# Refining a nanobody against the CapF C-terminal domain

The target is a Bacteroidota protein containing the C-terminal domain of the capsular polysaccharide assembling protein CapF. The sequence used may cover only one domain.

Target sequence: MKITPLDSFSRDDRGYISEYTHERTGQHLIVFSKAGAVRGGHYHKGLSPSKDPEITILLSGTCTFTWRLAGELDSQSAQVVAPARVEVPPGVWHALYADTDTSFIEMNSLDEHVADTFYEE

Starting nanobody, 121 residues: QVQLVESGGGLVQAGGSLRLSCAASGFISRVWRMEWYRQAPGKEREGVAAITRSGHGTRYADSVKGRFTISRDNAKNTVYLQMNSLKPEDTAVYYCNVENQLDLFDMDIYWGQGTQVTVSA

The predicted pose of the binder on its target:
């Protein structure tokens, strides 16, 4: 699990401009979450290359990211402030609580997500 | 939405036992997990025990292994924490927490109000 803030080369009262690395081709998900929404609650097995690791670019807002090895008791949490890159390895259960309205890109298609999403038993 | 009601807390002497209950009402999906957490004065909230929907996946904090047992009754949507051989360091507010998976993308997280456990020397 790796959280990397993205540097802004422009930041003022209008907002910010930052770059992220285009690492994957094809379709990506765009997700908007209202404050209070919780996304995730699952883990991936790396059956899709785009889930080894899962890459999320937080575009706007602030979320609380919670993760653990799937099936384990001990969870970790961190607040993530946009703009940021988040990497989730296979076998890591994770959830994103939107502290504010948030938007993010996830670097995988819907089909890749459906084919490689699992829940704790 | 889900409501959680904890009960069974109280004052007990060291070496004694208590049984906590957490009753869930409202919509419960077919994929959900319940945890007991505790928070002592001046300390961070810590995980105590977790149980999967099937009841076969249980986890315990090292500090309570062999003394505490988590169990569930799915017909009543109720989870229990049997606390034996209680020690003064077990004194805390005990919370139940439910992770209710809704679909491939979304979950809900619910917390109970807490129940006080006080273990006297």

The site includes target strand residues V38, R39, R68 and W93, a helix bearing H113, loops around G40 and L73, and a tail ending at E121. The nanobody engages it with all three binding loops, CDR1 to CDR3.

Structures and outcomes alike are computed, with each effect judged from a predicted interface rather than measured. Numbering is sequential along each chain, not an antibody scheme, and residues belong to the binder unless marked as the target's. Each candidate is built on the best design so far, called the reference.

## 1. A49F

Judged against the starting reference, A49F confers diminished predicted binding. Framework residue A49 only grazes target L73, and with phenylalanine there the complex cannot be modelled reliably. The ring may lack room, though no contacts establish this. Alanine stays.

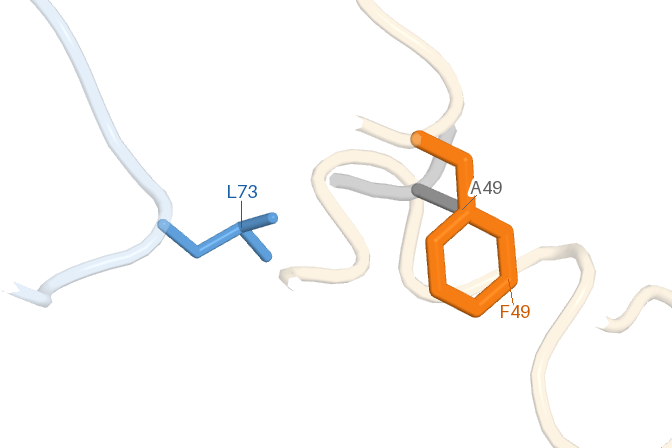
A49F beside target L73, with the old side chain gray, the new one orange and target residues blue. Here and below, any dashes link polar atoms that lie close in one sampled model; the discussion ignores those that don't recur across predictions.

## 2. D106N

If D106N is made, the nanobody is predicted to bind better. In CDR3, a salt bridge to target R39 becomes a hydrogen bond, while E35 loses its salt bridge to target R68. A neutral amide appears sufficient beside this arginine, but these contacts do not explain the gain. D106N enters the reference.

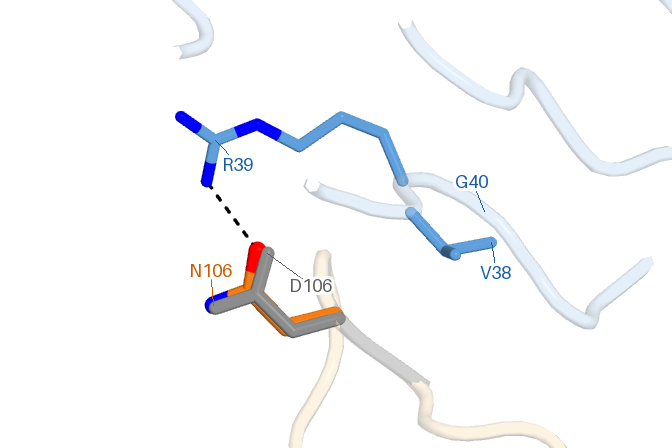
D106N with target V38, R39 and G40.

## 3. A50F

For candidate A50F, predicted affinity is far higher than the reference's. In CDR2, alanine hardly reaches target L73, whereas phenylalanine lies against target G71, E72 and L73. The broad, nonpolar ring probably covers loop surface that a methyl group leaves open. Although D103 loses a backbone hydrogen bond to target Y119, A50F is carried forward.

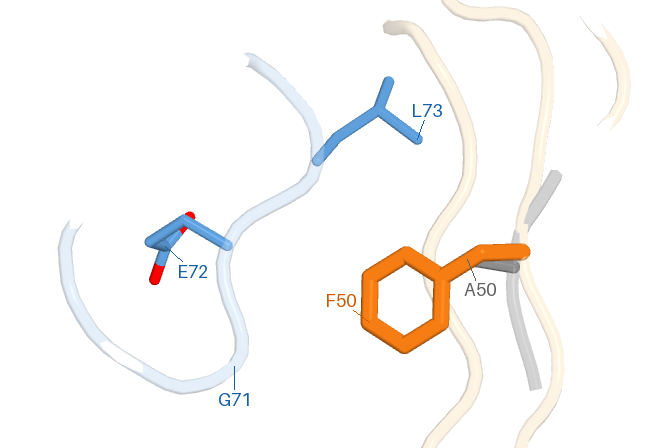
A50F with target G71, E72 and L73.

## 4. F50W/S54N/E99D

The modelled complex bearing F50W/S54N/E99D is likely far looser than the reference's. Beforehand, F50 covers the target's L73 loop, S54 in CDR2 skims target E121, and E99 in CDR3 forms a salt bridge with target R68 while touching target W93. The candidate has no dependable placement. Tryptophan may be too bulky or aspartate too short, but the effects cannot be separated. None is kept.

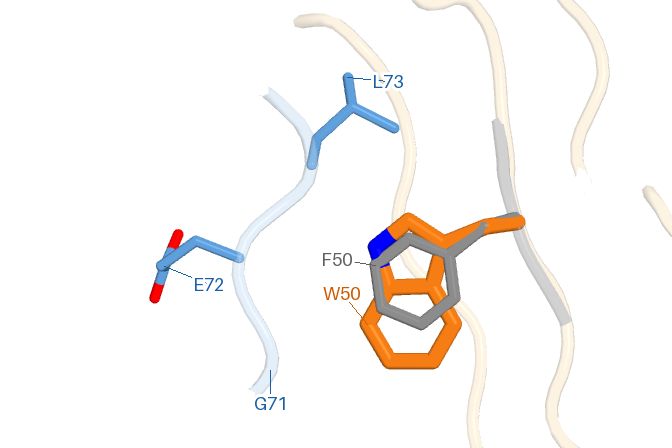
F50W laid onto the earlier design's pose, with target G71, E72 and L73.

## 5. F105P

It seems that F105P, placed in the reference, is strongly unfavorable to predicted binding. F105 in CDR3 nestles against target L29, L110 and H113, and its backbone hydrogen-bonds to that of target G40. The proline candidate yields no trustworthy arrangement. Proline lacks both the aromatic ring and a backbone NH, and it restricts loop shape, so it could disrupt both kinds of contact. F105 stays.

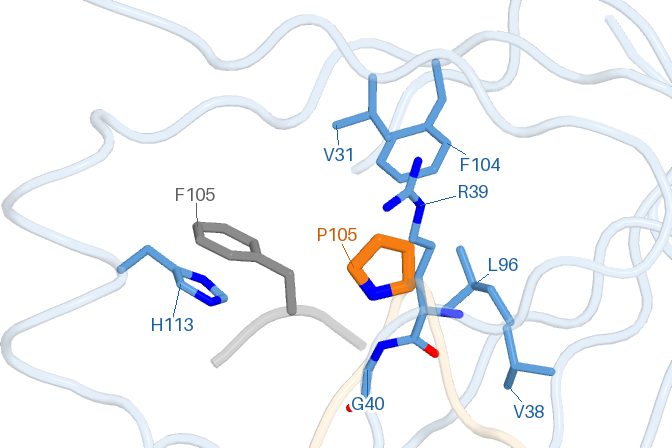
F105P laid onto the earlier design's pose, with target residues including V38, G40 and H113.

## 6. M107I

Against the reference, M107I confers essentially no change in predicted binding. This CDR3 position keeps its backbone hydrogen bond to target V38 and its packing against target V38, G40 and G41. Contact with target W93 disappears, while G47 gains a backbone hydrogen bond to target D74 and I109 meets target Y97. These shifts may offset one another. The reference retains methionine.

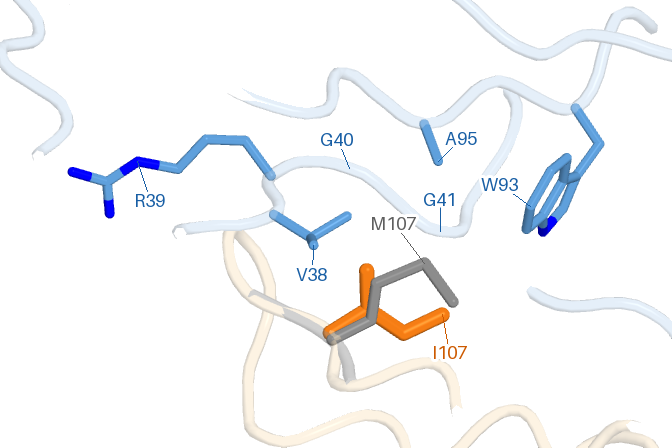
M107I with target residues including V38, G40, G41 and W93.

## 7. N106Y

With N106Y, the nanobody is expected to bind worse. Tyrosine still hydrogen-bonds to target R39 and adds packing against target A37 and R39. However, nearby L104 loses its backbone hydrogen bonds to target H42 and H113 and its contact with target V114. Accommodating the ring may displace CDR3, so that a local gain costs more next door. Asparagine remains.

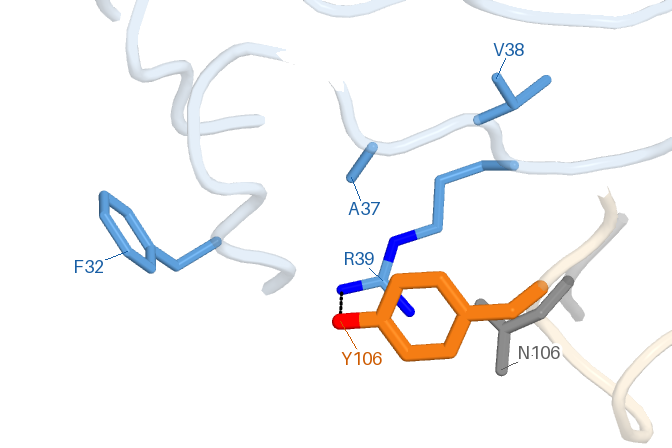
N106Y with target F32, A37, V38 and R39.

## 8. R30E/V48I/L104D

Candidate R30E/V48I/L104D has higher computed affinity than the reference. Position 30 in CDR1 makes no stable target contact in either form, and framework position 48 still only brushes target L73.

In CDR3, D104 preserves the backbone hydrogen bonds to target H42 and H113 and the packing against target T117. It gives up target V114 but gains a hydrogen bond to target Y119, which leucine's side chain cannot make. S54 also gains a hydrogen bond to the backbone of target E121. These polar contacts may help, but no single replacement can take the credit. All three join the reference.

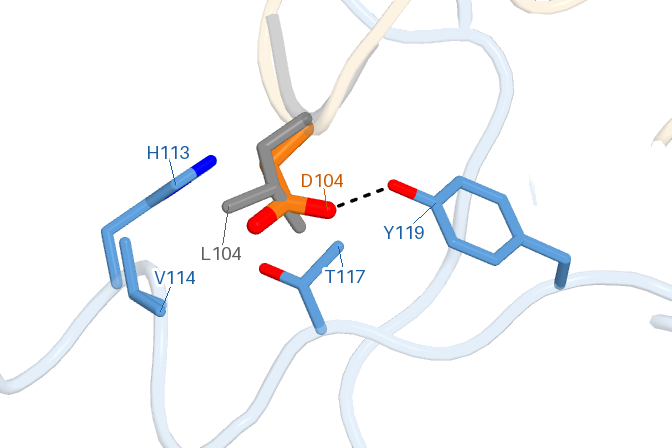
L104D with target H113, V114, T117 and Y119.

## 9. M107W

The complex bearing M107W is predicted to be much looser than the reference's. Flexible methionine fits among target V38, G40, G41 and W93, whereas tryptophan leaves the binding geometry uncertain. Since isoleucine is tolerated, this space probably accepts medium hydrophobic side chains but not a rigid double ring. Methionine stays.

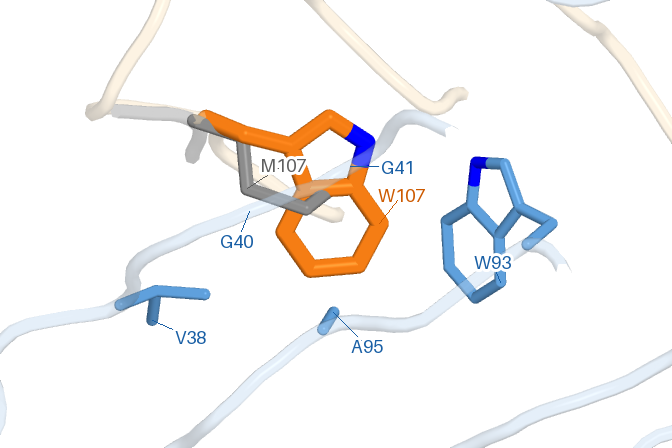
M107W with target V38, G40, G41, W93 and A95.

## 10. F50D/S54T/E99D

In the reference, F50D/S54T/E99D appears highly unfavorable to modelled binding. The replacements alter the ring on the target's L73 loop, the serine bonded to target E121 and the glutamate paired with target R68. No reliable complex emerges. Aspartate at 50 could be repelled by target E72, but E99D, shared with candidate 4, is also suspect. The reference stands.

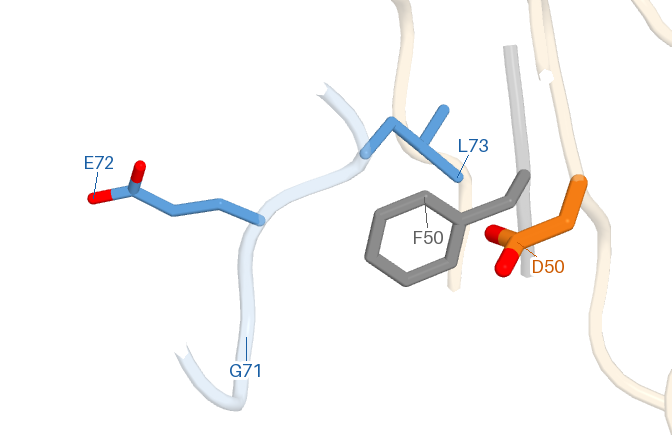
F50D with target G71, E72 and L73.

## 11. E46R

Compared with the reference, E46R confers weaker predicted binding. Framework E46 has no lasting target contact, while arginine forms a salt bridge with target D74. Meanwhile, V31 leaves target Y119, and S54 and G57 lose their hydrogen bonds to target E121. The new charge pair may draw the nanobody away from the target's tail. It is not adopted.

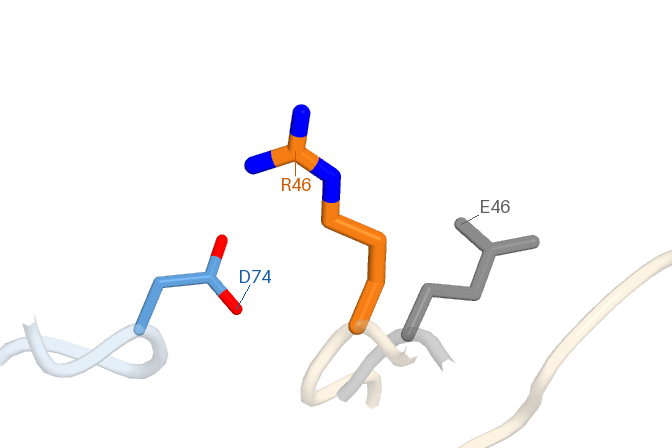
E46R with target D74.

## 12. S54W/Q101D/D104N

If S54W/Q101D/D104N is made, the nanobody is predicted to bind far worse. W54 loses serine's hydrogen bond to target E121. In CDR3, D101 still touches target Y119 but loses glutamine's hydrogen bond to the backbone of target G40 and its contact with target G41. W32 takes over from V31 against target Y119. Because N104 preserves aspartate's contacts, the other two replacements are likelier causes, though neither is isolated. All three are dropped.

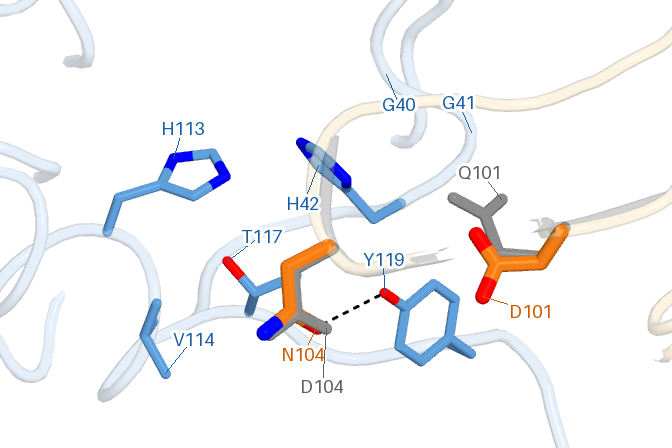
D104N and Q101D with target residues including G40, G41, H42, H113 and Y119.

## 13. V31S/T52G/D103N

For V31S/T52G/D103N, expected affinity is much lower than the reference's. In CDR1, S31 loses valine's contact with target Y119. In CDR2, glycine gives up threonine's packing against target E120 and E121 and its hydrogen bond to the latter's backbone. N103 keeps the backbone hydrogen bond that D103 makes to target Y119 in this reference.

R33 also loses its packing against target R68 and its hydrogen bonds to target E72 and L73. New contacts from R59 to target L73 and from I109 to target V38 apparently do not compensate. The reference is unchanged.

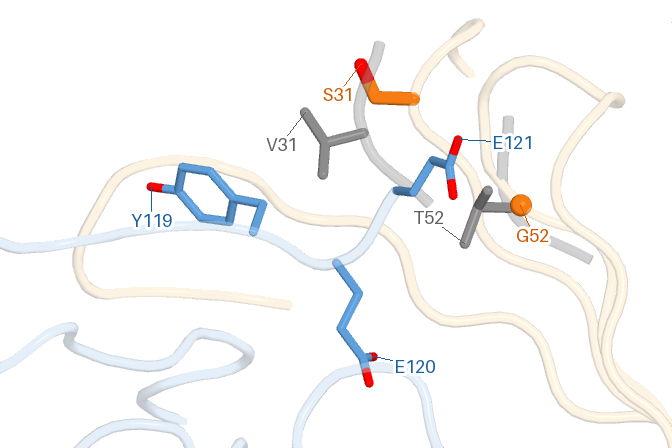
T52G and V31S with target Y119, E120 and E121.

## 14. G47K/F50D/D103E

With G47K/F50D/D103E, the computed complex is likely far looser than the reference's. Originally, framework G47 lightly touches target L73, F50 covers that loop, and D103 bonds through its backbone to target Y119. The candidate cannot be positioned with confidence. Losing the ring is again a plausible cause, but F50D is never tested alone. Nothing is carried forward.

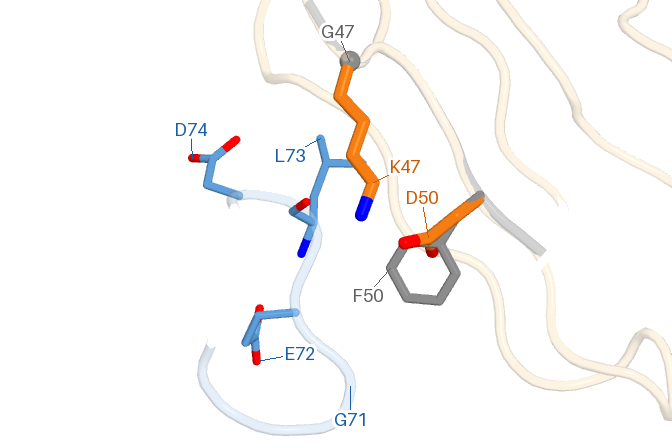
F50D and G47K laid onto the earlier design's pose, with target G71, E72, L73 and D74.

## 15. D103M/D104T/F105N

Placing D103M/D104T/F105N in the reference seems very unfavorable to predicted binding. This CDR3 stretch normally hydrogen-bonds to target G40, H42, H113 and Y119, with F105 resting on the target's helix. The new contacts are too uncertain to read. Removing the ring, reshaping the loop or both could be responsible. The existing stretch is retained.

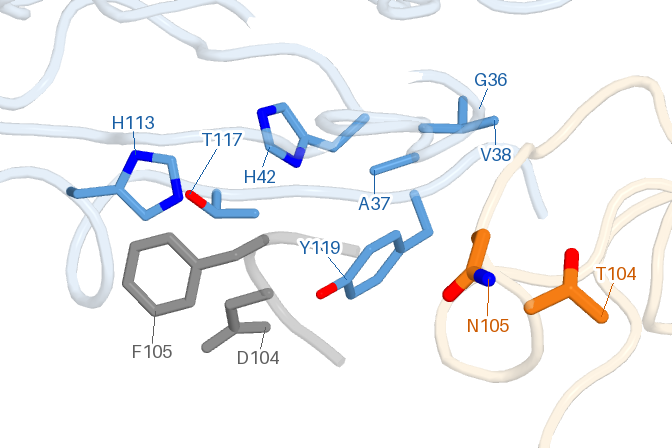
D104T and F105N laid onto the earlier design's pose, with target residues including H42, H113, T117 and Y119.

## 16. I28T

Judged against the reference, I28T confers greatly diminished predicted binding. Neither residue at this CDR1 position makes a persistent target contact. Yet W32 replaces V31 against target Y119, and R33 and T52 lose hydrogen bonds to the backbones of target L73 and E121, respectively. Isoleucine may therefore support the interface indirectly by holding CDR1 in shape. It stays.

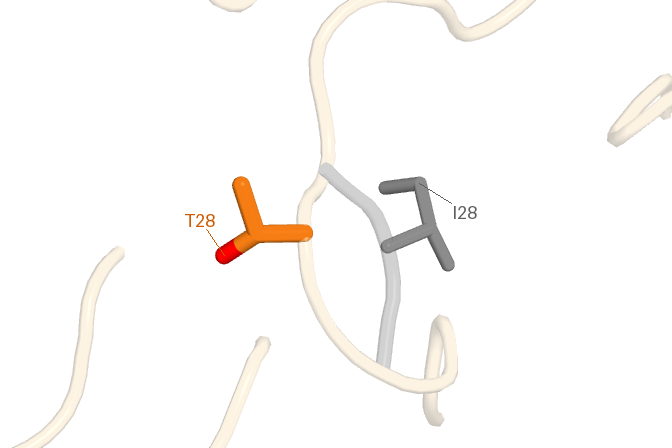
I28T with the old binder laid onto the new pose and no target residue near enough to draw.

## What the predictions favor

The best design is candidate 8, which carries R30E/V48I/A50F/L104D/D106N. Its interface is confidently modelled, and it is predicted to bind far better than the starting nanobody.

Final sequence: QVQLVESGGGLVQAGGSLRLSCAASGFISEVWRMEWYRQAPGKEREGIAFITRSGHGTRYADSVKGRFTISRDNAKNTVYLQMNSLKPEDTAVYYCNVENQLDDFNMDIYWGQGTQVTVSA

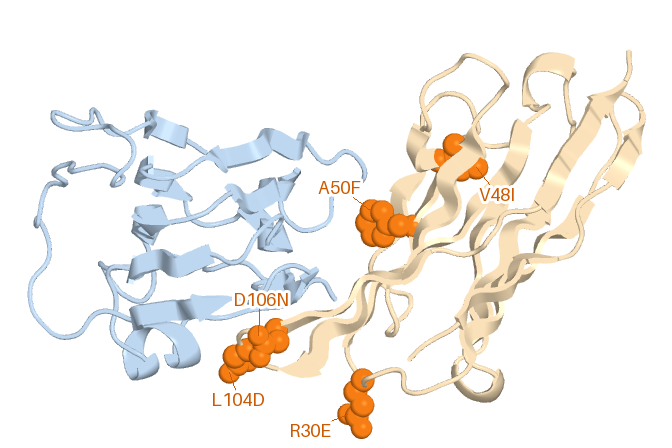
The whole final complex, with the target pale blue, the binder pale orange and side chains differing from the start as orange spheres.

The predictions favor phenylalanine at 50 against the target's L73 loop and at 105 against its helix, a medium hydrophobic residue at 107, and a compact, neutral amide at 106 beside target R39. Aspartate suits 104, although its benefit is seen only alongside two other replacements.

Around these positions, the favored design keeps salt bridges from R33, R59 and E99 to target E120, E72 and R68, respectively. Q101 reaches the backbone of target G40, while nonpolar V31, small polar T52 and S54, and the G57 backbone hold the target's tail.

The predictions argue against large aromatic rings at 49, 106 and 107, proline at 105, arginine at 46 and threonine at 28. Combinations that put aspartate at 50 or shorten E99 also fare poorly. Above all, they favor preserving the hydrogen bonds along CDR3 and the target's tail over adding a new contact at their expense.